# Changing a minibinder against an Anaerolineae response regulator

The binder covered a largely helical face of a response regulator from an Anaerolineae bacterium. Methionine, leucine, valine and tryptophan side chains made up the middle of this face, with polar and charged groups around them. The effects described here are unverified predictions, since structures and outcomes alike were computed rather than measured.

Target sequence: METLKILVIDDDPMTCSLLETVLGMENFQTVSTSHIKNEDVLALLNQENPQLIILDYHLGGEETIADVKVIRADETWHTLPILMTSGIDYKQKCLDAGANGFVLKPFDWREIVDHVVKIRNDIIQQEV

Starting binder, 89 residues: MPARRSRALDALIRILFGLANEGRPELRREYLAELAQVYDLIIRHGLDLEEILREARERIKRSRNRRARDAVLAFEARVEAALRRLRAQ

Modelled complex:
């Protein structure tokens, strides 16, 4: 597993573009989407099979905290690393729901990379 | 690594075309912010920013969309000067 696949879920196309560029330059594989089809986050995960997701706190005005809880309750995906982003400091709420990290928007690319690299290193240690 | 340089080059081309086609001030500011971060990434990874910009200009000159090509090339010099001022801070 030399390249980590990251799924970015954010309805702001500029955020998706920035994250795809930043993460691609750090040699991560990135796929992005602006919504969760039929509000079924597990179907999206089964389709993309990512090793980490970067999830916007709001998608189309709806909070995604419920999606985090659904992932954590799922037998297949319950350990999936989740990095949350928001323009409002919802860090504690995200962590309480089961997210692994939180980054406040507007973010510097270094913050995103630092979180993702730390998570990648934890995965590599787990697989060695 | 050629792959990292290629990703930087593709990003610059995409952002410059986006800037050339965007008339709304708030969205132009977002493109400029993204461009500044890509410049910073290029420098952080020890890539030659001037060389990559020259190659981006050459690819844009070869674009089949003449109106977009000419607009980007005329706009790029102003954008580059603005980004150099931001980077020097």
């Amino acid at each position: 597993m030399e390249t980590l696949k990251i799924l970015v879920i954010d309805d702001d196309p500029m955020t998706c573009s920035l994250l795809e560029t930043v993460l691609g330059m750090e040699n991560f594989q990135t796929v992005s989407t602006s919504h969760i089809k039929n509000e079924d986050v597990l179907a999206l995960l089964n389709q993309e099979n990512p090793q980490l997701i970067i999830l916007d706190y709001h998608l189309g005005g709806e909070e995604t905290i419920a999606d985090v809880k659904v992932i954590r309750a799922d037998e297949t995906w319950h350990t999936l690393p989740i990095l949350m982003t928001s323009g409002i400091d919802y860090k504690q709420k995200c962590l309480d729901a089961g997210a692994n990290g939180f980054v406040l928007k507007p973010f510097d690319w270094r913050e995103i990379v630092d979180h993702v690299v730390k998570i990648r290193n934890d995965i590599i240690q787990q697989e060695v | 690594m050629p792959a990292r340089r290629s990703r930087a080059l593709d990003a610059l081309i995409r952002i410059l075309f986006g800037l050339a086609n965007e008339g709304r001030p708030e969205l132009r500011r977002e493109y400029l912010a993204e461009l500044a971060q890509v410049y910073d990434l290029i420098i952080r990874h020890g890539l030659d920013l001037e060389e990559i910009l020259r190659e981006a200009r050459e690819r844009i000159k070869r674009s089949r969309n003449r109106r977009a090509r000419d607009a980007v090339l005329a706009f790029e010099a102003r954008v580059e000067a603005a980004l150099r001022r931001l980077r020097a801070q």

The binder's first helix lay along the target's S17, T21, G24 and M25. Its second ran from the target's M14, past L18 and V22, to W109, R110 and E26. Each candidate was compared with the parent sequence, meaning the best design up to that point.

## H45N

As a result of H45N, much of the predicted affinity for the target was lost. The binder's H45, in helix 2, had hydrogen-bonded to the target's E26, and the variant had no reliable pose. Asparagine is short and neutral, so it may have been a poor partner for that carboxylate.

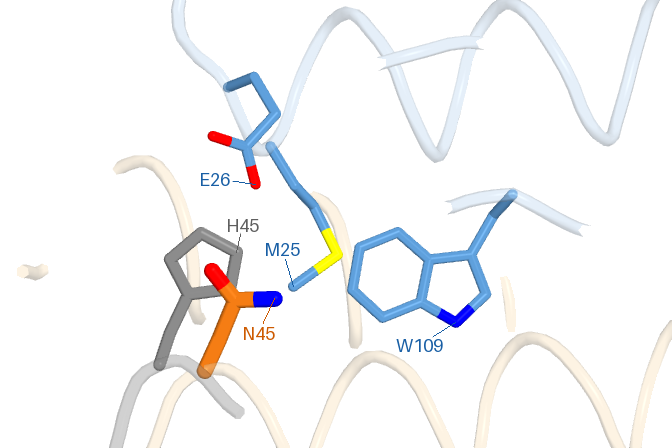
H45N near the target's M25, E26 and W109, with the old side chain in gray, the new one in orange and target residues in blue. Dashes in these pictures mark polar contacts in a single prediction; some don't hold up in repeat predictions, and the text doesn't count them.

## R14K + D40E

Against the target, R14K + D40E was predicted to perform worse than the parent sequence. The binder's R14 had hydrogen-bonded to the target's S17 and T21, while D40 had bonded to the target's W109 and formed a salt bridge with R110. No dependable placement emerged. Both changes preserved charge, which suggested that geometry mattered at one site or both.

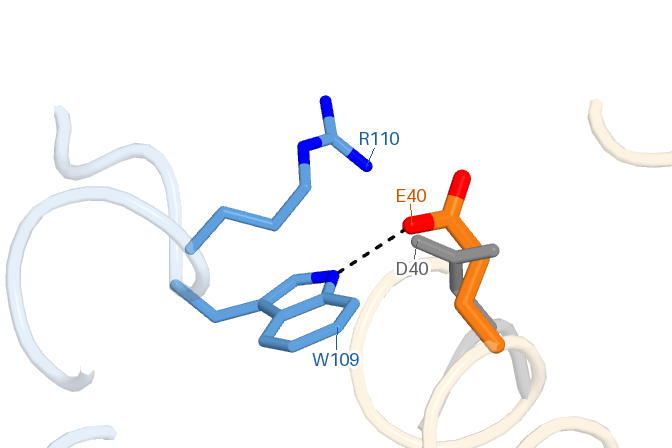
D40E beside the target's W109 and R110.

## R14L

The R14L variant's predicted affinity decreased sharply, and its position on the target became uncertain. Leucine cannot donate the hydrogen bonds that arginine had offered from helix 1 to the target's S17 and T21, a likely reason for the loss.

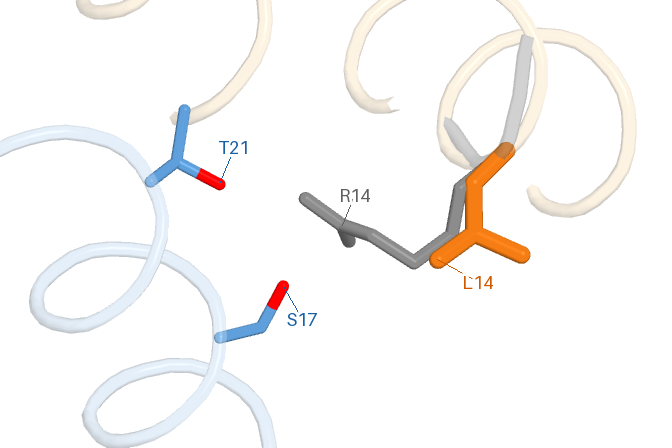
R14L, laid onto the parent's pose, with the target's S17 and T21.

## H45R

Relative to the parent sequence, H45R seemed to favor complex formation in the model. Histidine's hydrogen bond to the target's E26 became a salt bridge, and the arginine also rested against the target's W109. Given the asparagine result, length and positive charge plausibly suited this spot.

Elsewhere, the binder's R4 gained a salt bridge to the target's E26, and E34 a hydrogen bond to T21. The binder's A11 drew away from T21, D40 lost its bridge to the target's R110, and R44 came close to that like charge. H45R was carried forward.

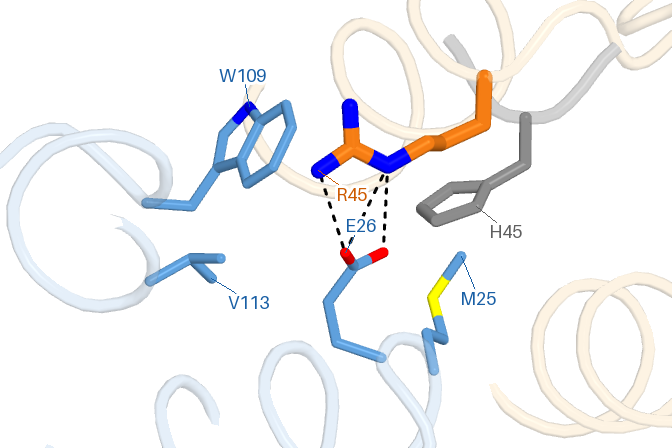
H45R among the target's M25, E26, W109 and V113.

## R4K + L83Y

R4K + L83Y weakened the predicted association. In helix 1, lysine kept arginine's packing and backbone hydrogen bond with the target's M25 but lacked its salt bridge to E26. Position 83, in helix 4, made no lasting target contact with either side chain. The missing bridge may have mattered, though an indirect effect of L83Y could not be excluded.

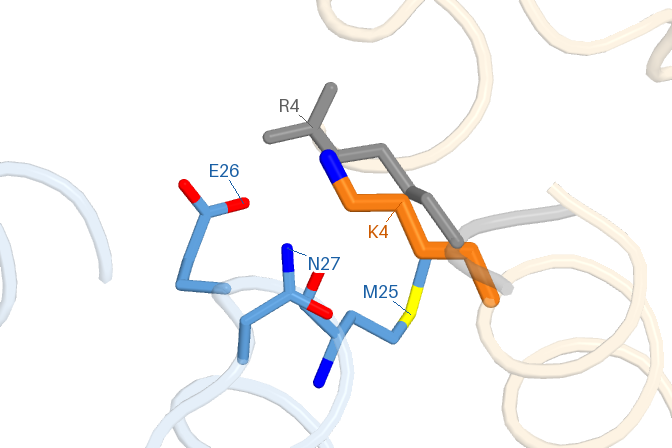
R4K near the target's M25, E26 and N27.

## R44S + I52V

With R44S + I52V, predicted affinity was neither gained nor lost. The binder's R44 had lain against the target's W109 and the like-charged R110. Serine still touched W109 and now hydrogen-bonded to R110, while the binder's D40 recovered its salt bridge. Position 52, in helix 3, stayed off the interface. The friendlier electrostatics brought no net gain, and neither change was kept.

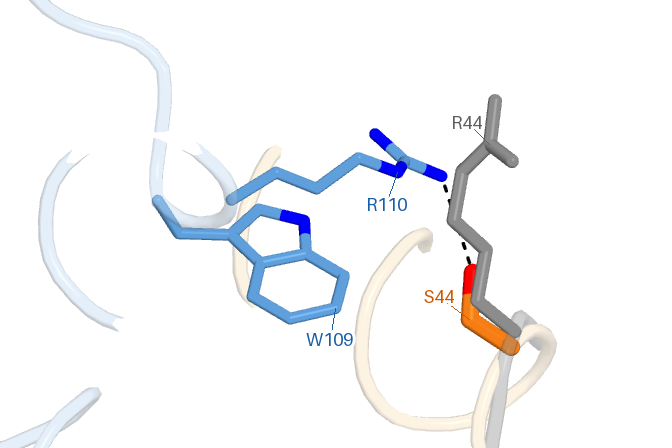
R44S beside the target's W109 and R110.

## V38F

The V38F variant was predicted to perform far worse than the parent sequence. Valine in helix 2 had nestled against the target's M25, whereas the variant found no convincing pose. The ring was probably too bulky for the space between the proteins.

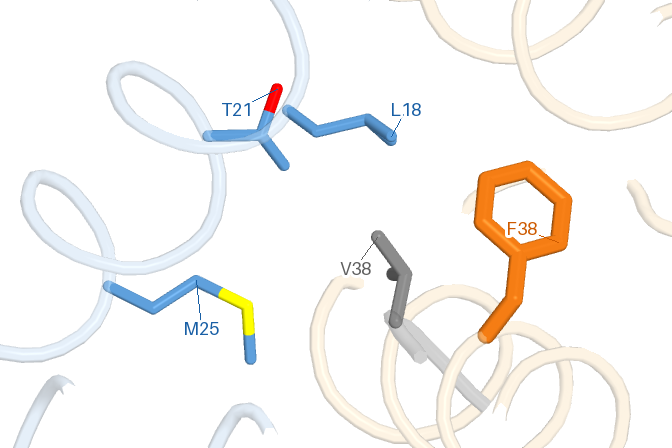
V38F facing the target's L18, T21 and M25.

## R4K + A11F

The R4K + A11F variant's computed affinity fell steeply. The binder's R4 had engaged the target's M25 and E26, and A11 had only grazed T21. With no trustworthy pose, the contacts could not apportion the loss, although the earlier R4K candidate had remained docked.

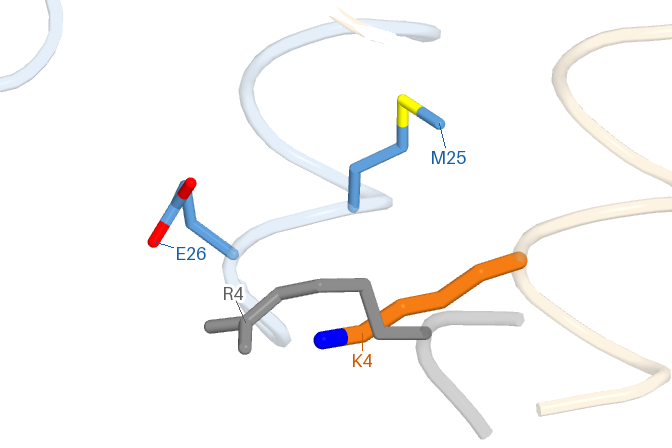
R4K near the target's M25 and E26.

## R14N + D40S

In the model, R14N + D40S seemed to strongly disfavor complex formation, leaving the binder's placement unresolved. R14 had bonded to the target's S17 and T21, and D40 to its W109. The replacements were polar but smaller, so either may have fallen short of its partners.

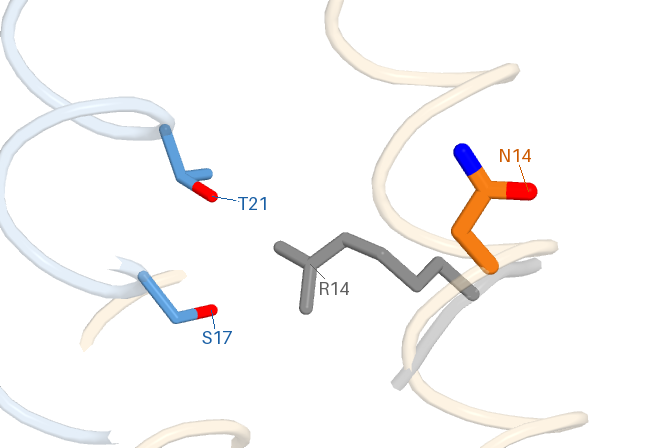
R14N, laid onto the parent's pose, with the target's S17 and T21.

## A11F

A11F alone greatly weakened the predicted association, and no reliable complex formed. It was therefore sufficient for a large loss without R4K. Alanine's faint contact with the target's T21 apparently did not mean that a ring would fit comfortably there.

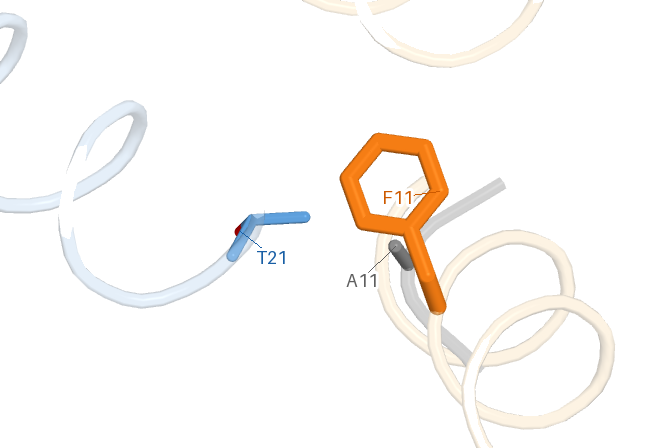
A11F opposite the target's T21.

## R7L + E34Q

As a result of R7L + E34Q, predicted affinity was gained. In helix 1, leucine gave up arginine's hydrogen bond to the backbone of the target's G24 but stayed against G24 and M25. In helix 2, glutamine traded glutamate's bonds to the target's S17 and T21 for packing and a backbone hydrogen bond with M14, retaining contact with L18. Both changes removed charge beside nonpolar surface, which may have made burial easier, but neither was tested alone.

The binder's A11 and D40 regained their links to the target's T21 and R110, respectively. Meanwhile, R4 lost its bridge to E26, R14 its bond to S17, and Q37 its contact with L18. Both changes entered the parent sequence.

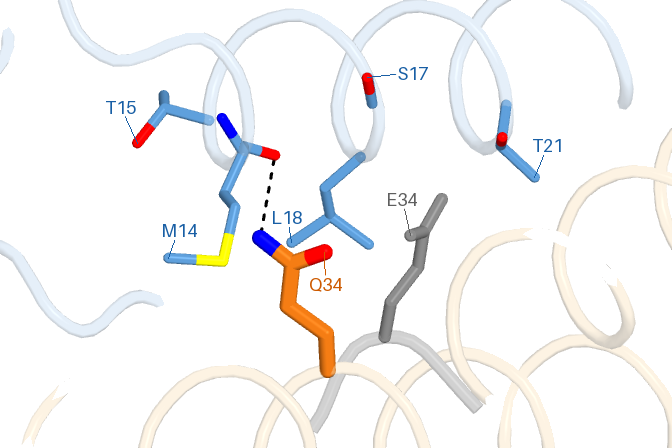
E34Q among the target's M14, T15, S17, L18 and T21.

## A11L + Q37K

Against the target, A11L + Q37K was expected to perform much worse than the parent sequence, and its pose was uncertain. The binder's A11 had touched the target's T21, while Q37 had hydrogen-bonded to the backbone at F107 and W109. Glutamine's amide both donates and accepts hydrogen bonds, whereas lysine only donates. That difference, crowding by leucine, or both could have been responsible.

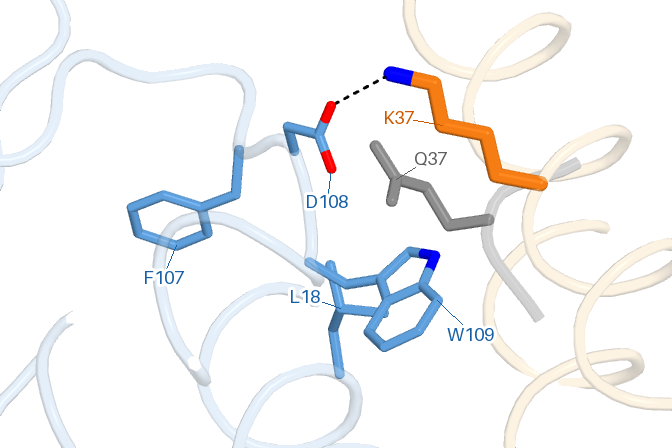
Q37K near the target's L18, F107, D108 and W109.

## Y31F + L41F

The Y31F + L41F variant's predicted affinity decreased. The binder's Y31 had leaned on the target's M14, and L41 had sat among V22, M25 and W109. The binder now docked differently, with neither phenylalanine in sustained contact. A ring at 41 may have overfilled its site, although Y31F also removed a hydroxyl.

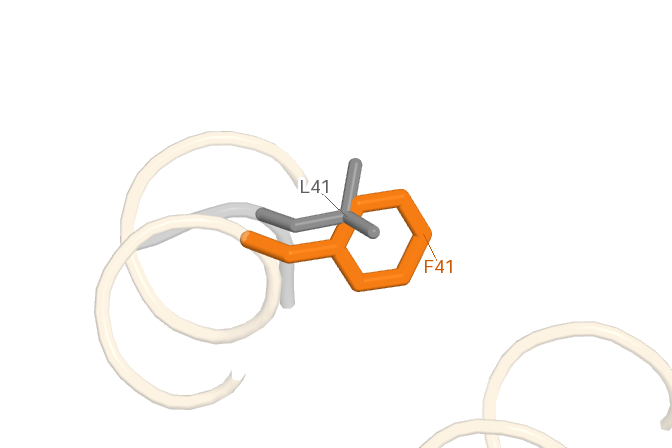
L41F, with the parent binder laid onto the variant's pose and no target residues drawn.

## Q34L + R44W

Q34L + R44W seemed to disfavor the modelled complex heavily, yielding no dependable pose. Leucine could not reproduce the hydrogen bond from the binder's Q34 to the target's M14 backbone. Tryptophan put a rigid ring where flexible R44 had met the target's W109. Either could have outweighed any benefit of added hydrophobic surface.

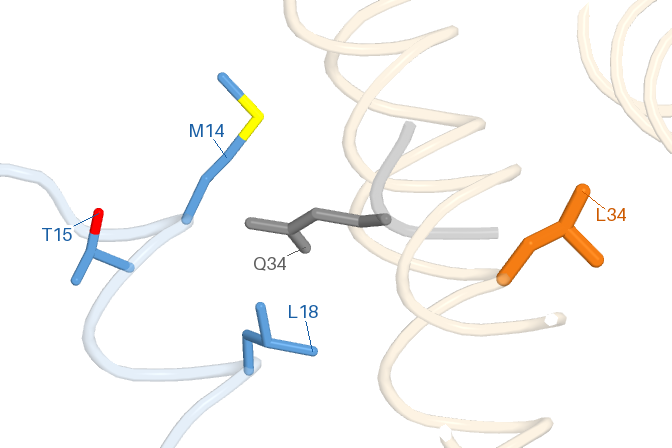
Q34L, laid onto the parent's pose, with the target's M14, T15 and L18.

## L7I + R44S

Relative to the parent sequence, L7I + R44S strengthened the predicted association. Isoleucine kept leucine's contacts with the target's G24 and M25 and also reached T21. Serine again replaced a like-charge encounter with a hydrogen bond to the target's R110, and the binder's Q37 returned to L18.

R44S had made no net difference alongside I52V, hinting that isoleucine's branched shape helped. The parent sequence had since changed, however, so the credit remained shared. Both changes were carried forward.

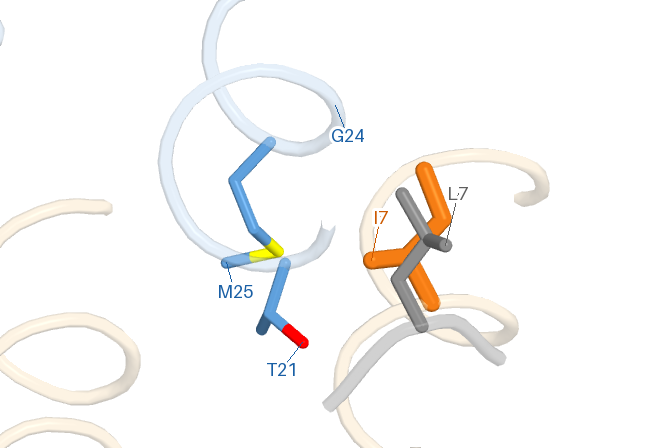
L7I against the target's T21, G24 and M25.

## A11F

When A11F was made in the updated parent sequence, predicted affinity was lost, though less severely than before. This time the binder stayed docked, and phenylalanine touched the target's L18 as well as T21. The binder's R14 regained its bond to S17, but Q37 left L18. The ring may have made its contacts at the expense of the surrounding fit.

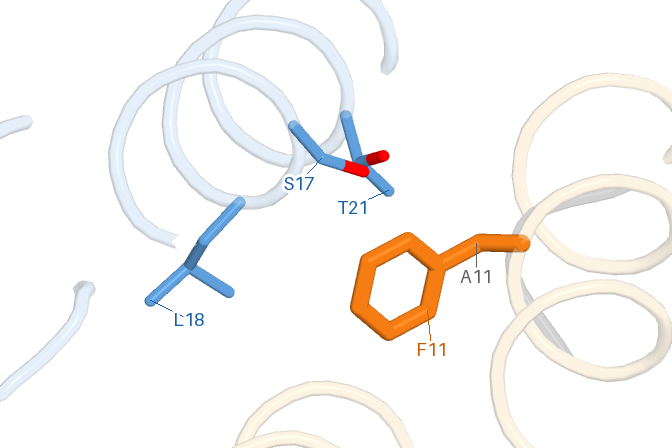
A11F beside the target's S17, L18 and T21.

## A8L + Q34A

The A8L + Q34A variant was predicted to perform far below the parent sequence, with no credible placement. Leucine added bulk where the binder's A8 had met the target's M25. Alanine removed the amide with which Q34 had bonded to the target's M14, and shortened its reach toward L18. Crowding and lost contact were both plausible causes.

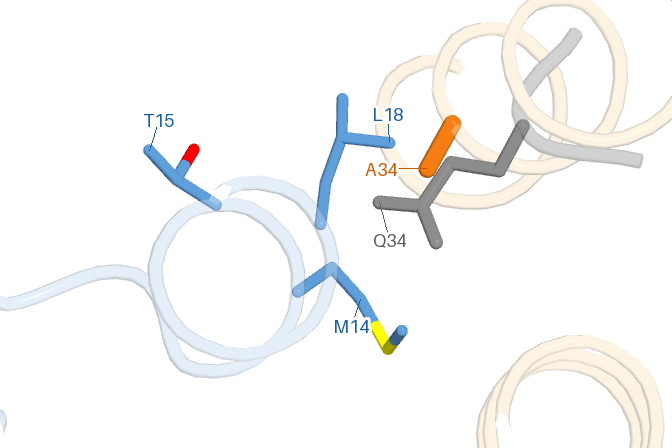
Q34A near the target's M14, T15 and L18.

## Y31W + R45K

The Y31W + R45K variant's predicted affinity was maintained. Tryptophan covered the target's M14 as tyrosine had. Lysine preserved the salt bridge to the target's E26 while leaning on M25 instead of W109, consistent with a preference for a long cation. The binder's L41 gained contact with T21, but A8 left M25, Q34 stopped packing against M14, and S44 lost its bond to R110. The parent sequence was retained.

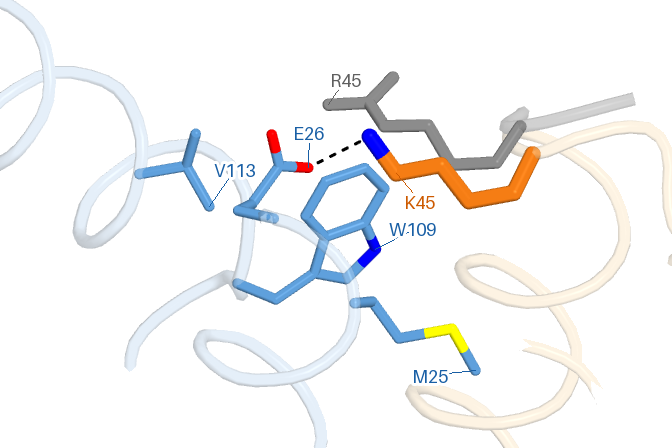
R45K among the target's M25, E26, W109 and V113.

## D40E + L41S

D40E + L41S seemed to strongly disfavor complex formation in the prediction, and the pose could not be established. Serine removed the nonpolar bulk that the binder's L41 had placed against the target's V22, M25 and W109. Glutamate lengthened the side chain that had bonded to the target's W109 and R110. Losing the leucine was a plausible cause, but D40E was never tested alone.

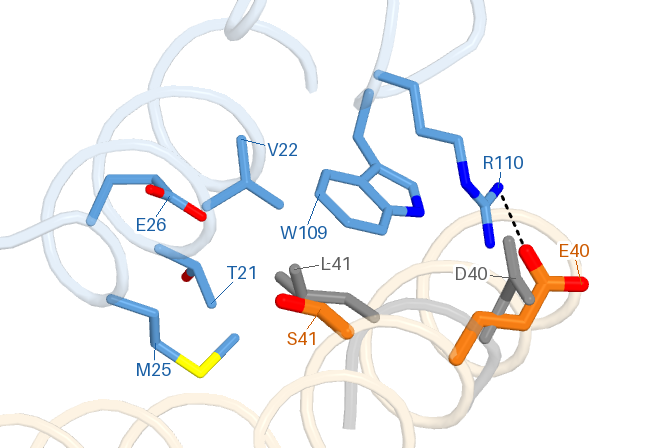
D40E + L41S with the target's T21, V22, M25, E26, W109 and R110.

## The resulting design

The best design overall came from the L7I + R44S candidate and differed from the start by R7I + E34Q + R44S + H45R. It was predicted to bind far better than the starting binder, with a confidently modelled interface.

Final sequence: MPARRSIALDALIRILFGLANEGRPELRREYLAQLAQVYDLIISRGLDLEEILREARERIKRSRNRRARDAVLAFEARVEAALRRLRAQ

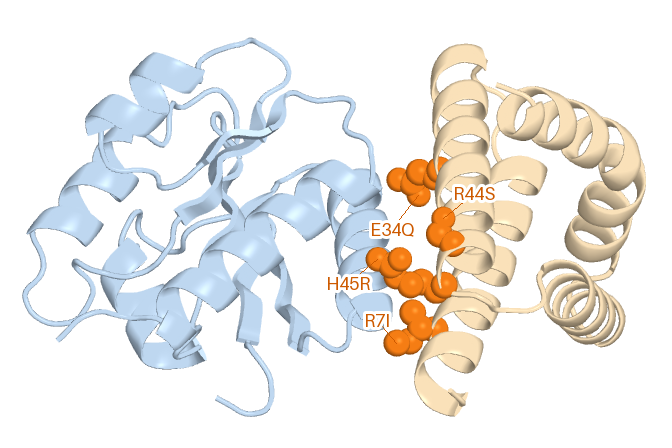
The whole final complex, with the target in pale blue, the binder in pale orange and side chains that differ from the start as orange spheres.

## What this target wants from a binder

Over the target's T21, V22, M25 and W109, the predictions favored modest nonpolar side chains: isoleucine at binder position 7, alanine at 8 and 11, valine at 38 and leucine at 41. They argued against phenylalanine at 11 or 38. Candidates that enlarged 8 or resized 41 also fared poorly, though always with a second change. At 31, either tyrosine or tryptophan could cover the target's M14.

Around that center, the predictions favored well-matched polar groups. The clearest cases were a long cation at binder position 45, facing the target's E26, and arginine at 14, bonding to T21. Asparagine at 45 and leucine at 14 were the substitutions to avoid. On evidence from paired changes only, the predictions also favored arginine at 4 beside M25, glutamines at 34 and 37 bonding to the target's backbone, and aspartate at 40 with serine at 44 facing R110. Throughout, they tended to reward size and hydrogen-bonding geometry that matched the surface over added bulk.